The target was a CBS domain-containing protein from Gammaproteobacteria, possibly represented here by only one domain.

Target sequence: MHDIPIDHVMTPDPATVSPQSSAAEARRLLDSNVINHLPVVEDGRLVGILSSSDFLKLHLLDGKLPIFADATVSQIMETKVIVLRETSTLLDAAEKLSIGGFHALPVVDRKKRLVGMVTSSDLIGELVSRLDGQRAG

Starting binder sequence: MSRRRRRKIRAVRRLIRRAEAMHAAGAKSPYEPEDEDGINYLYTGPDAFPRAIRDAKERLARLEAQQ

Predicted complex (target, then binder):
């Protein structure tokens, strides 16, 4: 059985935000990256995740409740997070992403520190690379 | 299907008991409950155990309502 370790495919040291950061700062980071999810990290440890839909909820309420104009990441982040472990494989990532509804998975170590992110684009890129390597044969 | 669902019900009940015991013993976040379906959920924040227990009880209720 040939399993590709997740650290060969993941994006190490991904862009993150602090739970104390403003929602506006987090929005800028999501907009400037080609991803829909942003890990939230405190002292190196994964404490949540943000998605583009979390900001949609804030947008719907922003015109009616001024307190959301000053929202912090911790107030809108998801704290039930689907994760991979650093011992995971490419197949493990593919299986989880194939369930649907998710395009990115944080990778954590045994102390729940963030070590990377895996996206559907990462998986597709790895597949393309492996297929191109086989075409010459 | 009913055999697979009965096994899930027992597994979820066991998870709830284990999480409640850990919480009562003072365990803190983060919490990653065991899941037989292979999905690794990580609960963070100061109420990680109460939230995980609530979610598991809701899942149990859905499984029991389906028979």

All structures and outcomes below were computed, and no affinity was measured.

## Trial 1

With p.Val12Thr/p.Tyr43Phe/p.Arg51Tyr in the binder, computed binding went down sharply, and the starting design was kept. Val12, in the first helix, had made no regular target contact. Tyr43, on the binder's strand, had hydrogen-bonded to and rested against target Lys80, while Arg51, in the second helix, had hydrogen-bonded to target Thr79. Phenylalanine lacks tyrosine's hydroxyl, but the variant could not be placed reliably, so the cause remained unclear.

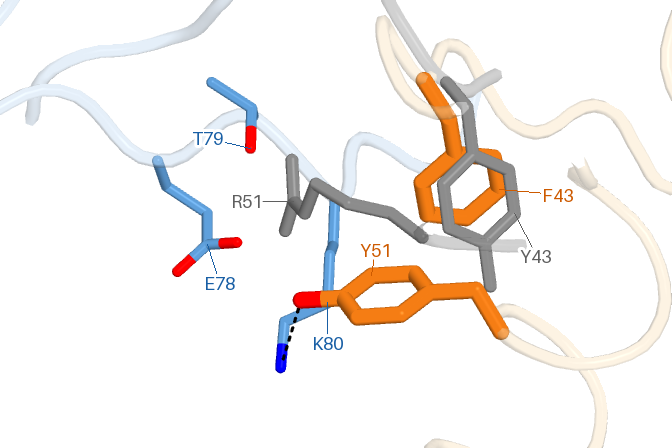
Close-up of p.Tyr43Phe/p.Arg51Tyr near target Glu78, Thr79 and Lys80, with old side chains in gray, new ones in orange and target residues in blue. Only one of the repeated predictions is pictured each time, with dashes for its possible hydrogen bonds; the discussion ignores those that don't recur across predictions.

## Trial 2

The pair p.Asn40Gln/p.Tyr43Phe came out far behind in the prediction and was dropped. Binder Asn40, on the strand, had met target Val83 through both a backbone hydrogen bond and packing. Glutamine can make the same backbone bond, yet no dependable complex emerged. The contacts did not explain this, and neither change was tested alone.

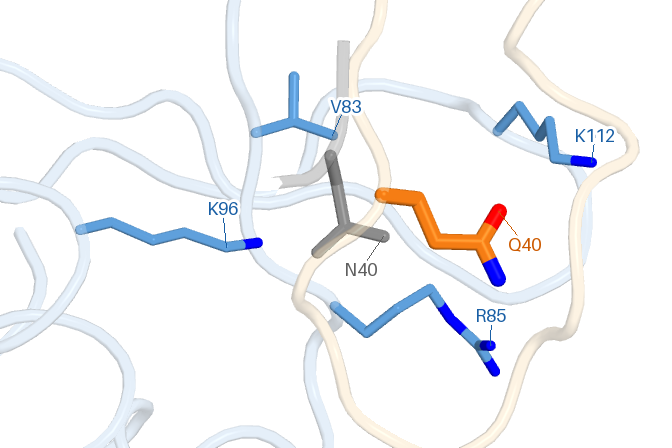
The p.Asn40Gln change with target Val83, Arg85, Lys96 and Lys112.

## Trial 3

The changes p.Val12Thr/p.Glu32Met were predicted to be advantageous and were carried forward. Binder position 12 still made no lasting target contact. In a binder loop, Glu32 had formed salt bridges with target Arg85 and Lys112, and Met32 lay against the same residues instead. Their long aliphatic stems may suit a flexible nonpolar partner, although the gain could not be assigned to either change. Binder Tyr43 also lost its hydrogen bond to target Lys80.

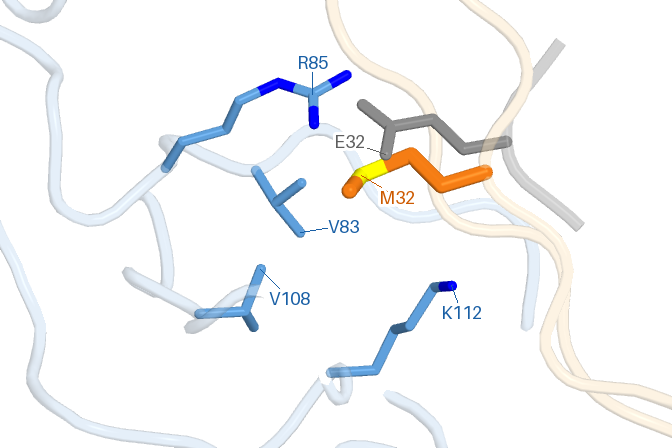
The p.Glu32Met change among target Val83, Arg85, Val108 and Lys112.

## Trial 4

The prediction was about level for p.Met22Gln/p.Met32Glu/p.Pro33Ile, which was tolerated but not adopted. Binder Glu32 regained the salt bridges to target Arg85 and Lys112 and also leaned on the latter. Binder Ile33 lost proline's marginal contact with target Arg85, and helical position 22 stayed out of the interface. This basic patch appeared to accept either charge pairing or nonpolar packing.

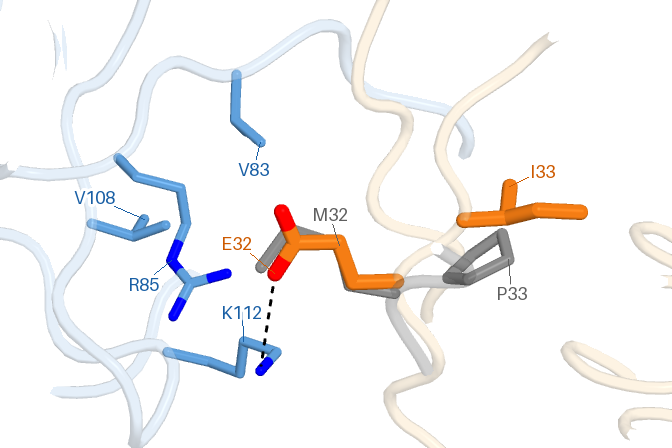
The p.Met32Glu/p.Pro33Ile changes beside target Val83, Arg85, Val108 and Lys112.

## Trial 5

Introducing p.Pro30Ile/p.Tyr41Pro was predicted to be severely damaging, and the pair was discarded. Binder Pro30 had rested on target Lys112 from a loop, and Tyr41 had covered target Lys80 and Ile82 from the strand. The variant had no well-defined position on the target. Proline lacks both the aromatic ring and a backbone NH, so it may have cost packing and distorted the strand.

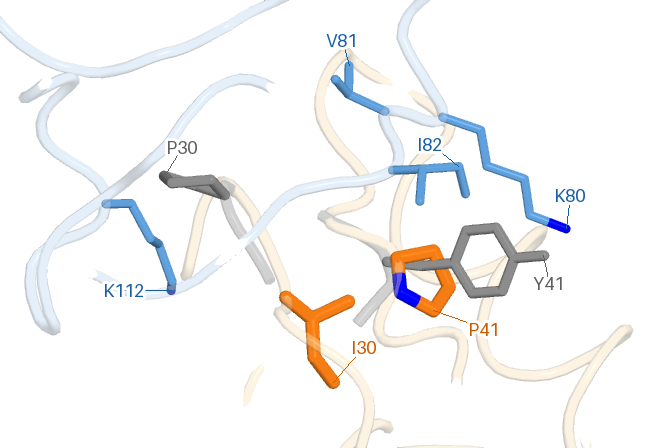
The p.Pro30Ile/p.Tyr41Pro changes with target Lys80, Val81, Ile82 and Lys112.

## Trial 6

Computed binding fell steeply with p.Asn40Val/p.Leu42Glu/p.Arg51Tyr, leaving the best design so far unchanged. Binder Leu42 had nestled against target Leu46, Val83 and Lys112 while bonding to the backbone of Val81. A carboxylate would probably be costly in this largely nonpolar site. However, no credible complex was obtained, and the changes also involved the binder's contacts with target Val83 at position 40 and Thr79 at position 51.

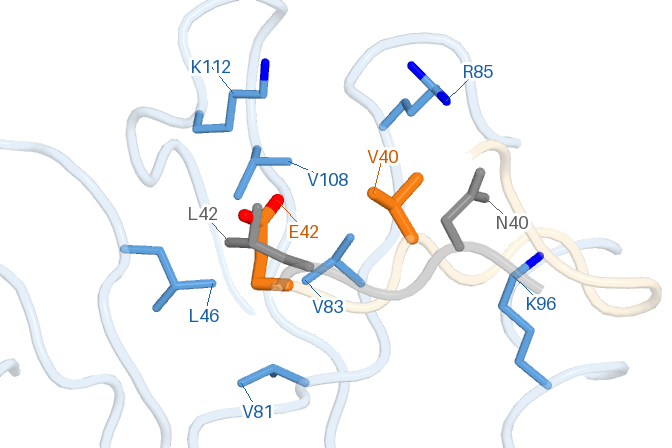
The p.Asn40Val/p.Leu42Glu changes, laid onto the earlier design's pose, near target Leu46, Val81, Val83 and Arg85.

## Trial 7

The combination p.Asn40Gln/p.Tyr43Phe/p.Arg51Tyr came out ahead in the prediction and became the best design so far. Binder Gln40 kept the backbone bond and packing with target Val83, and its longer side chain reached target Arg85 for a hydrogen bond. Phe43 stayed against target Lys80, and Tyr51 joined it, giving up arginine's bond to target Thr79. Aromatic rings plausibly suit the lysine's stem and charge.

Binder Asp55 also settled against Lys80 and Met32 reached target Val108, while binder Thr44 lost a hydrogen bond to the backbone of target Thr79. All three changes had appeared in unfavorable variants, so their effects seemed to depend on the surrounding sequence.

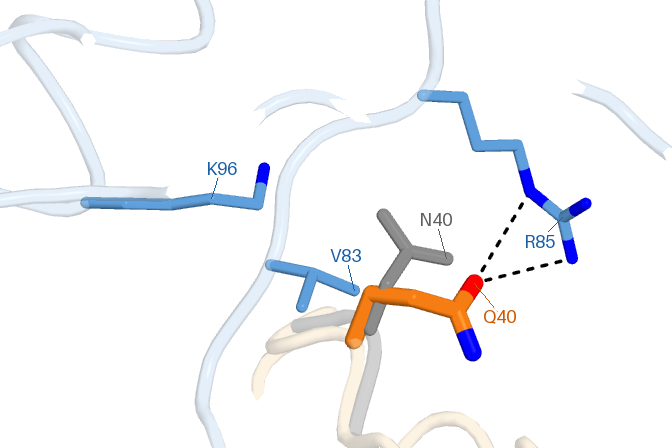
The p.Asn40Gln change beside target Val83, Arg85 and Lys96.

## Trial 8

For p.Met32Trp/p.Leu42Ile, computed binding went far down, and neither change was kept. Binder Trp32 touched target Val108 and Lys112 but lost methionine's contact with Arg85. Binder Ile42 retained the contacts with target Leu46, Val81 and Val83. A rigid indole or a β-branched side chain may have fitted less well, but the contacts alone hardly explained so large a drop.

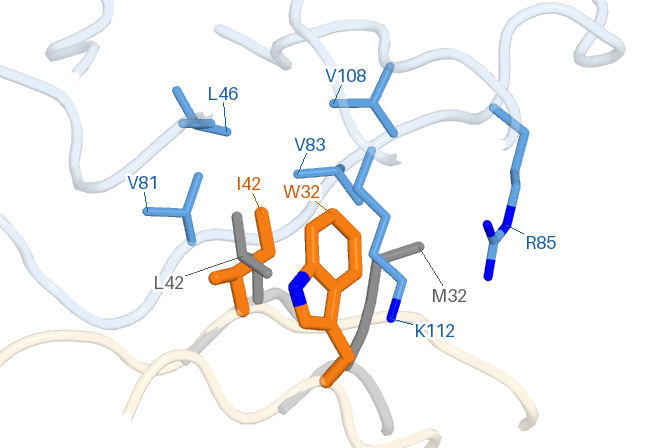
The p.Met32Trp/p.Leu42Ile changes among target Leu46, Val83, Arg85, Val108 and Lys112.

## Trial 9

The variant p.Ile39Tyr/p.Phe43Tyr/p.Asp55Val finished well behind in the prediction and was set aside. Binder Ile39, on the strand, had lain against target Ile82 and Ile99, where tyrosine may be too bulky. Valine at binder position 55, in the second helix, could not preserve the salt bridge to target Lys80. Tyr43 merely restored a residue that had contacted Lys80 before. With the binding geometry unresolved, these effects could not be separated.

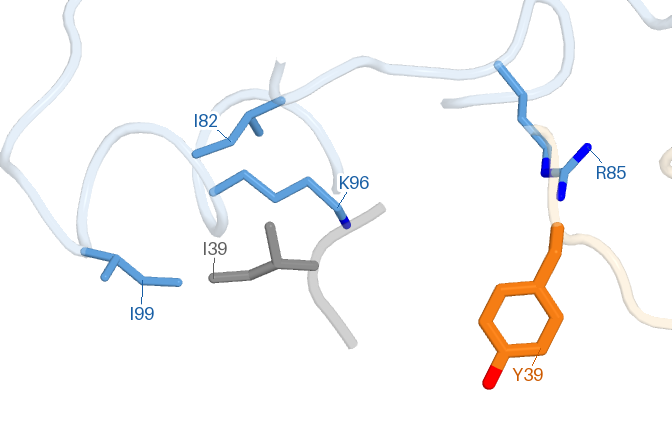
The p.Ile39Tyr change, laid onto the earlier design's pose, with target Ile82, Arg85, Lys96 and Ile99.

## Trial 10

The changes p.Leu42Asp/p.Tyr51Leu were predicted to be strongly damaging and were not retained. The variant found no convincing arrangement on the target. Aspartate would put a short, charged group where binder Leu42 had touched target Leu46 and Val83, a likely mismatch. Leucine at position 51 also removed an aromatic ring from beside target Lys80.

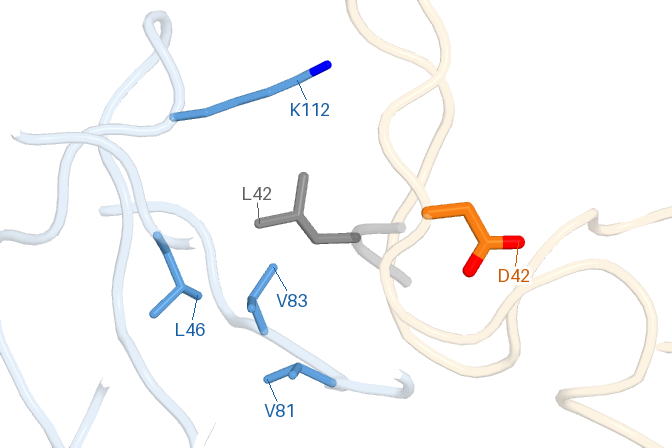
The p.Leu42Asp change with target Leu46, Val81, Val83 and Lys112.

## Trial 11

With p.Ile39Leu/p.Leu42Arg, computed binding dropped heavily, so the best design so far stood. No reliable complex was modelled. Leucine kept binder position 39 nonpolar but altered the shape offered to target Ile82 and Ile99. Arginine at position 42 was the more drastic change, bringing positive charge to a nonpolar site near target Lys112, and was perhaps the greater liability.

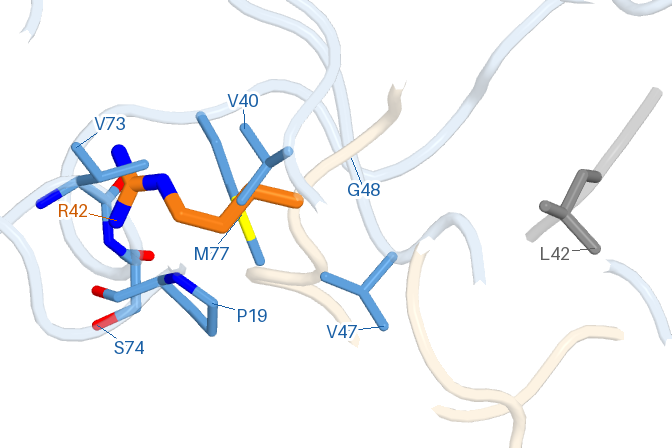
The p.Leu42Arg change, laid onto the earlier design's pose, with target residues including Val47, Gly48 and Met77.

## Trial 12

The pair p.Thr44Ser/p.Asp55Glu came out far behind in the prediction and was abandoned. Binder Thr44, in the loop after the strand, had hydrogen-bonded to the backbones of target Val47 and Thr79 and touched the Val47 side chain. Serine keeps the hydroxyl but lacks the methyl group, while glutamate lengthens the acid facing target Lys80. The variant's placement was uncertain, and either small shift in geometry could have mattered.

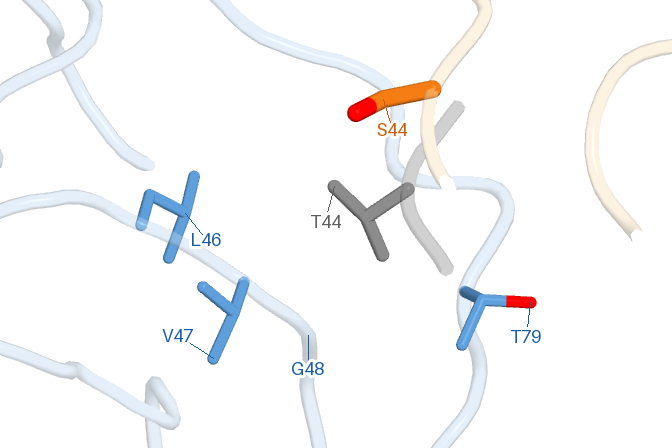
The p.Thr44Ser change, laid onto the earlier design's pose, near target Leu46, Val47, Gly48 and Thr79.

## Trial 13

Computed binding went up with p.Ser29Gly/p.Glu36Ala, and both changes were carried forward. These binder loop positions made no persistent target contact before or afterward, so the contacts did not account for the gain. One possibility was that the smaller residues helped the loop present its neighboring interface side chains.

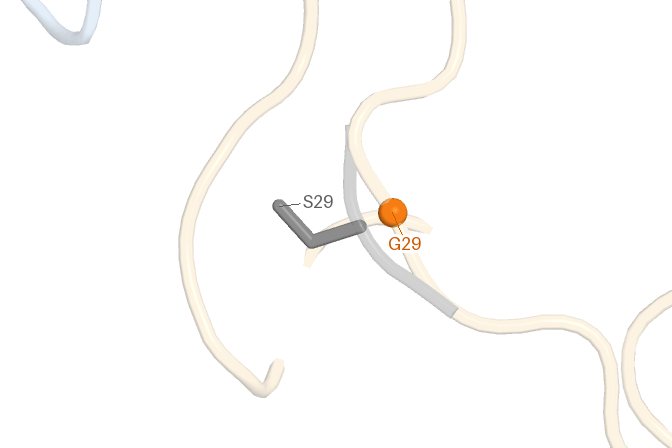
The p.Ser29Gly change, with no target residue close enough to be drawn.

## Trial 14

A large loss of computed binding followed p.Asp37Asn/p.Gln40Phe/p.Phe43Gly, and the set was dropped. Binder Asp37, in the loop, had no regular target partner. Phe40 could not reproduce glutamine's hydrogen bond to target Arg85, and Gly43 left no side chain to meet target Lys80. Glycine may also have loosened the strand, though the complex was too uncertain to show this.

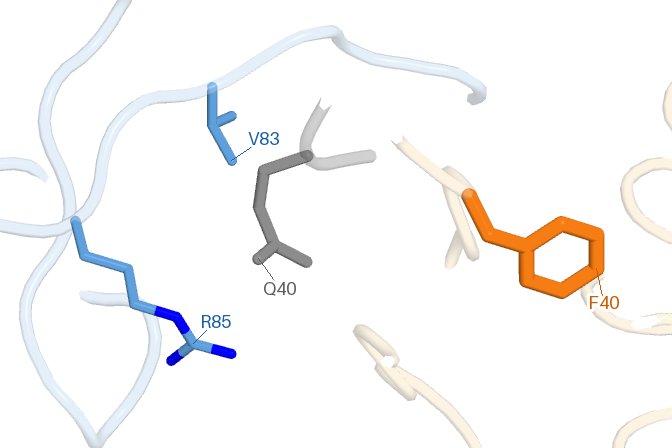
The p.Gln40Phe change, laid onto the earlier design's pose, beside target Val83 and Arg85.

## Trial 15

The pair p.Met32Pro/p.Leu42Tyr was predicted to be highly damaging and was not adopted. No trustworthy arrangement of the two proteins resulted. Proline would probably lack the reach of binder Met32 across target Arg85, Val108 and Lys112. Tyrosine may have crowded the neighboring site, where binder Leu42 had fitted against target Leu46, Val83 and Lys112.

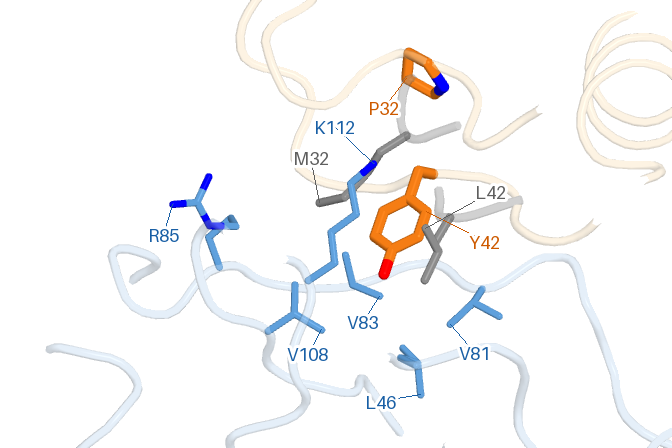
The p.Met32Pro/p.Leu42Tyr changes with target Leu46, Val83, Arg85, Val108 and Lys112.

## Trial 16

The prediction put p.Gly38Thr/p.Gln40Gly far behind the best design so far, which was retained. Binder Thr38, just before the strand, lost glycine's backbone hydrogen bond to target Lys96. Gly40 kept its backbone bond to target Val83 but lost the packing there and the bond to Arg85. Binder Ile39 also came away from target Ile82 and Ile99, as did Met32 from target Lys112. Backbone pairing alone apparently could not hold this end of the strand snugly.

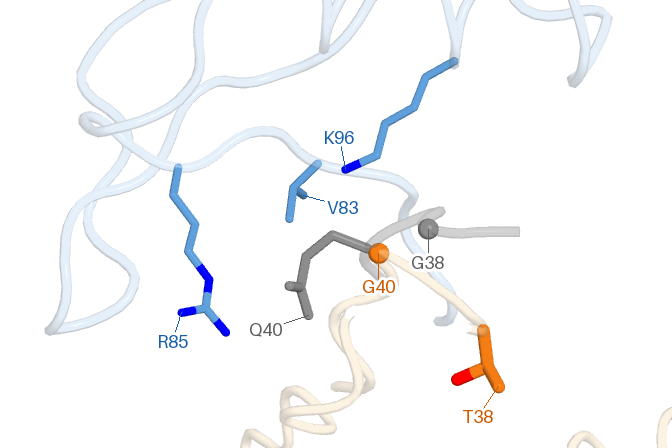
The p.Gly38Thr/p.Gln40Gly changes near target Val83, Arg85 and Lys96.

## Trial 17

With p.Ile39His/p.Phe43Leu, computed binding decreased greatly, and the variant was discarded. Histidine offered a polar ring to the nonpolar target residues Ile82 and Ile99, while leucine replaced the binder's flat aromatic surface against target Lys80. Either could have weakened the fit, but the binder was not positioned with enough certainty to tell.

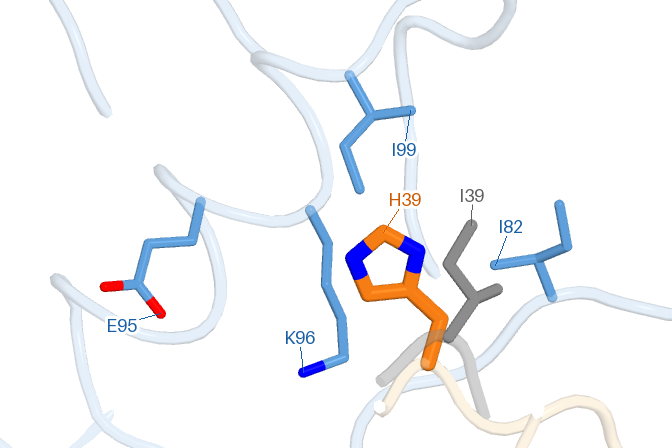
The p.Ile39His change, laid onto the earlier design's pose, with target Ile82, Glu95, Lys96 and Ile99.

## Trial 18

The changes p.Leu42Met/p.Tyr51Gln came out behind in the prediction and were not kept. Binder Met42 preserved leucine's contacts and extended to target Val108, while binder Met32 lost touch with Val108 and Arg85, suggesting that the methionines competed for space. Gln51 exchanged packing against target Lys80 for a hydrogen bond to target Thr79, and binder Thr44 regained a bond to the Thr79 backbone. The added polar contacts apparently did not offset the losses.

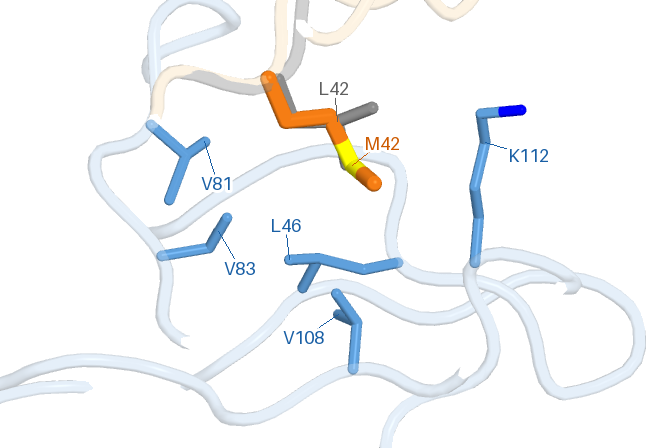
The p.Leu42Met change among target Leu46, Val81, Val83, Val108 and Lys112.

## Trial 19

The pair p.Leu42Ile/p.Asp55Glu was predicted to be very damaging and was left out. Binder Ile42 kept leucine's target partners, and Glu55 kept both the packing and the salt bridge with target Lys80. However, binder Ile39 lost contact with target Ile99. A subtle displacement of the strand was possible, but the size of the loss remained largely unexplained.

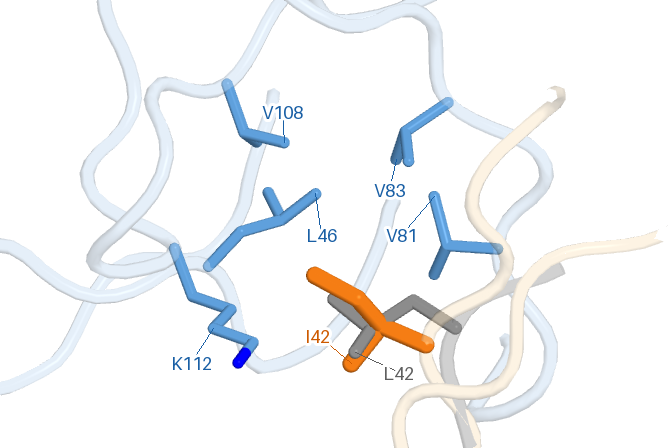
The p.Leu42Ile change with target Leu46, Val81, Val83, Val108 and Lys112.

## The best design and the target's preferences

The best design overall came from trial 13 and carried p.Val12Thr/p.Ser29Gly/p.Glu32Met/p.Glu36Ala/p.Asn40Gln/p.Tyr43Phe/p.Arg51Tyr. It came out far ahead of the start in the prediction, with a confidently modelled interface.

Final binder sequence: MSRRRRRKIRATRRLIRRAEAMHAAGAKGPYMPEDADGIQYLFTGPDAFPYAIRDAKERLARLEAQQ

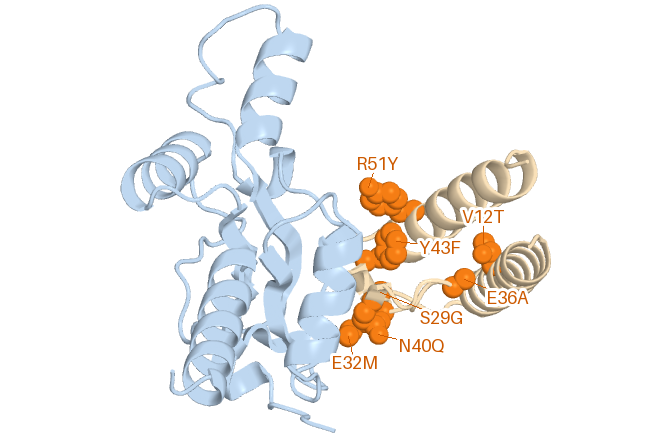
The whole final complex, with the target in pale blue, the binder in pale orange and side chains that differ from the start as orange spheres.

Because changes were always made in groups, preferences at single positions were inferred. The predictions favored a binder strand and adjoining loop paired with the target backbone, through Gln40 with Val83, Leu42 with Val81 and Thr44 with Thr79. They favored aliphatic side chains at binder Ile39, against target Ile82 and Ile99, and Leu42, against target Leu46 and Val83. Every variant that replaced either fell behind, even with a similar residue.

Around target Lys80, the predictions favored the binder's aromatic Tyr41, Phe43 and Tyr51, together with the short acid Asp55. Near target Arg85, Val108 and Lys112, they favored a flexible residue at binder position 32, with methionine retained and glutamate tolerated, alongside Pro30 and the hydrogen-bonding amide of Gln40. Binder Gly38 and Thr44 secured the strand's ends at target Lys96 and Val47, and small residues at loop positions 29 and 36 were favored without direct contact.

The predictions disfavored variants with charge or aromatic bulk at binder position 42, rings at positions 32 or 39, or proline or glycine within the strand.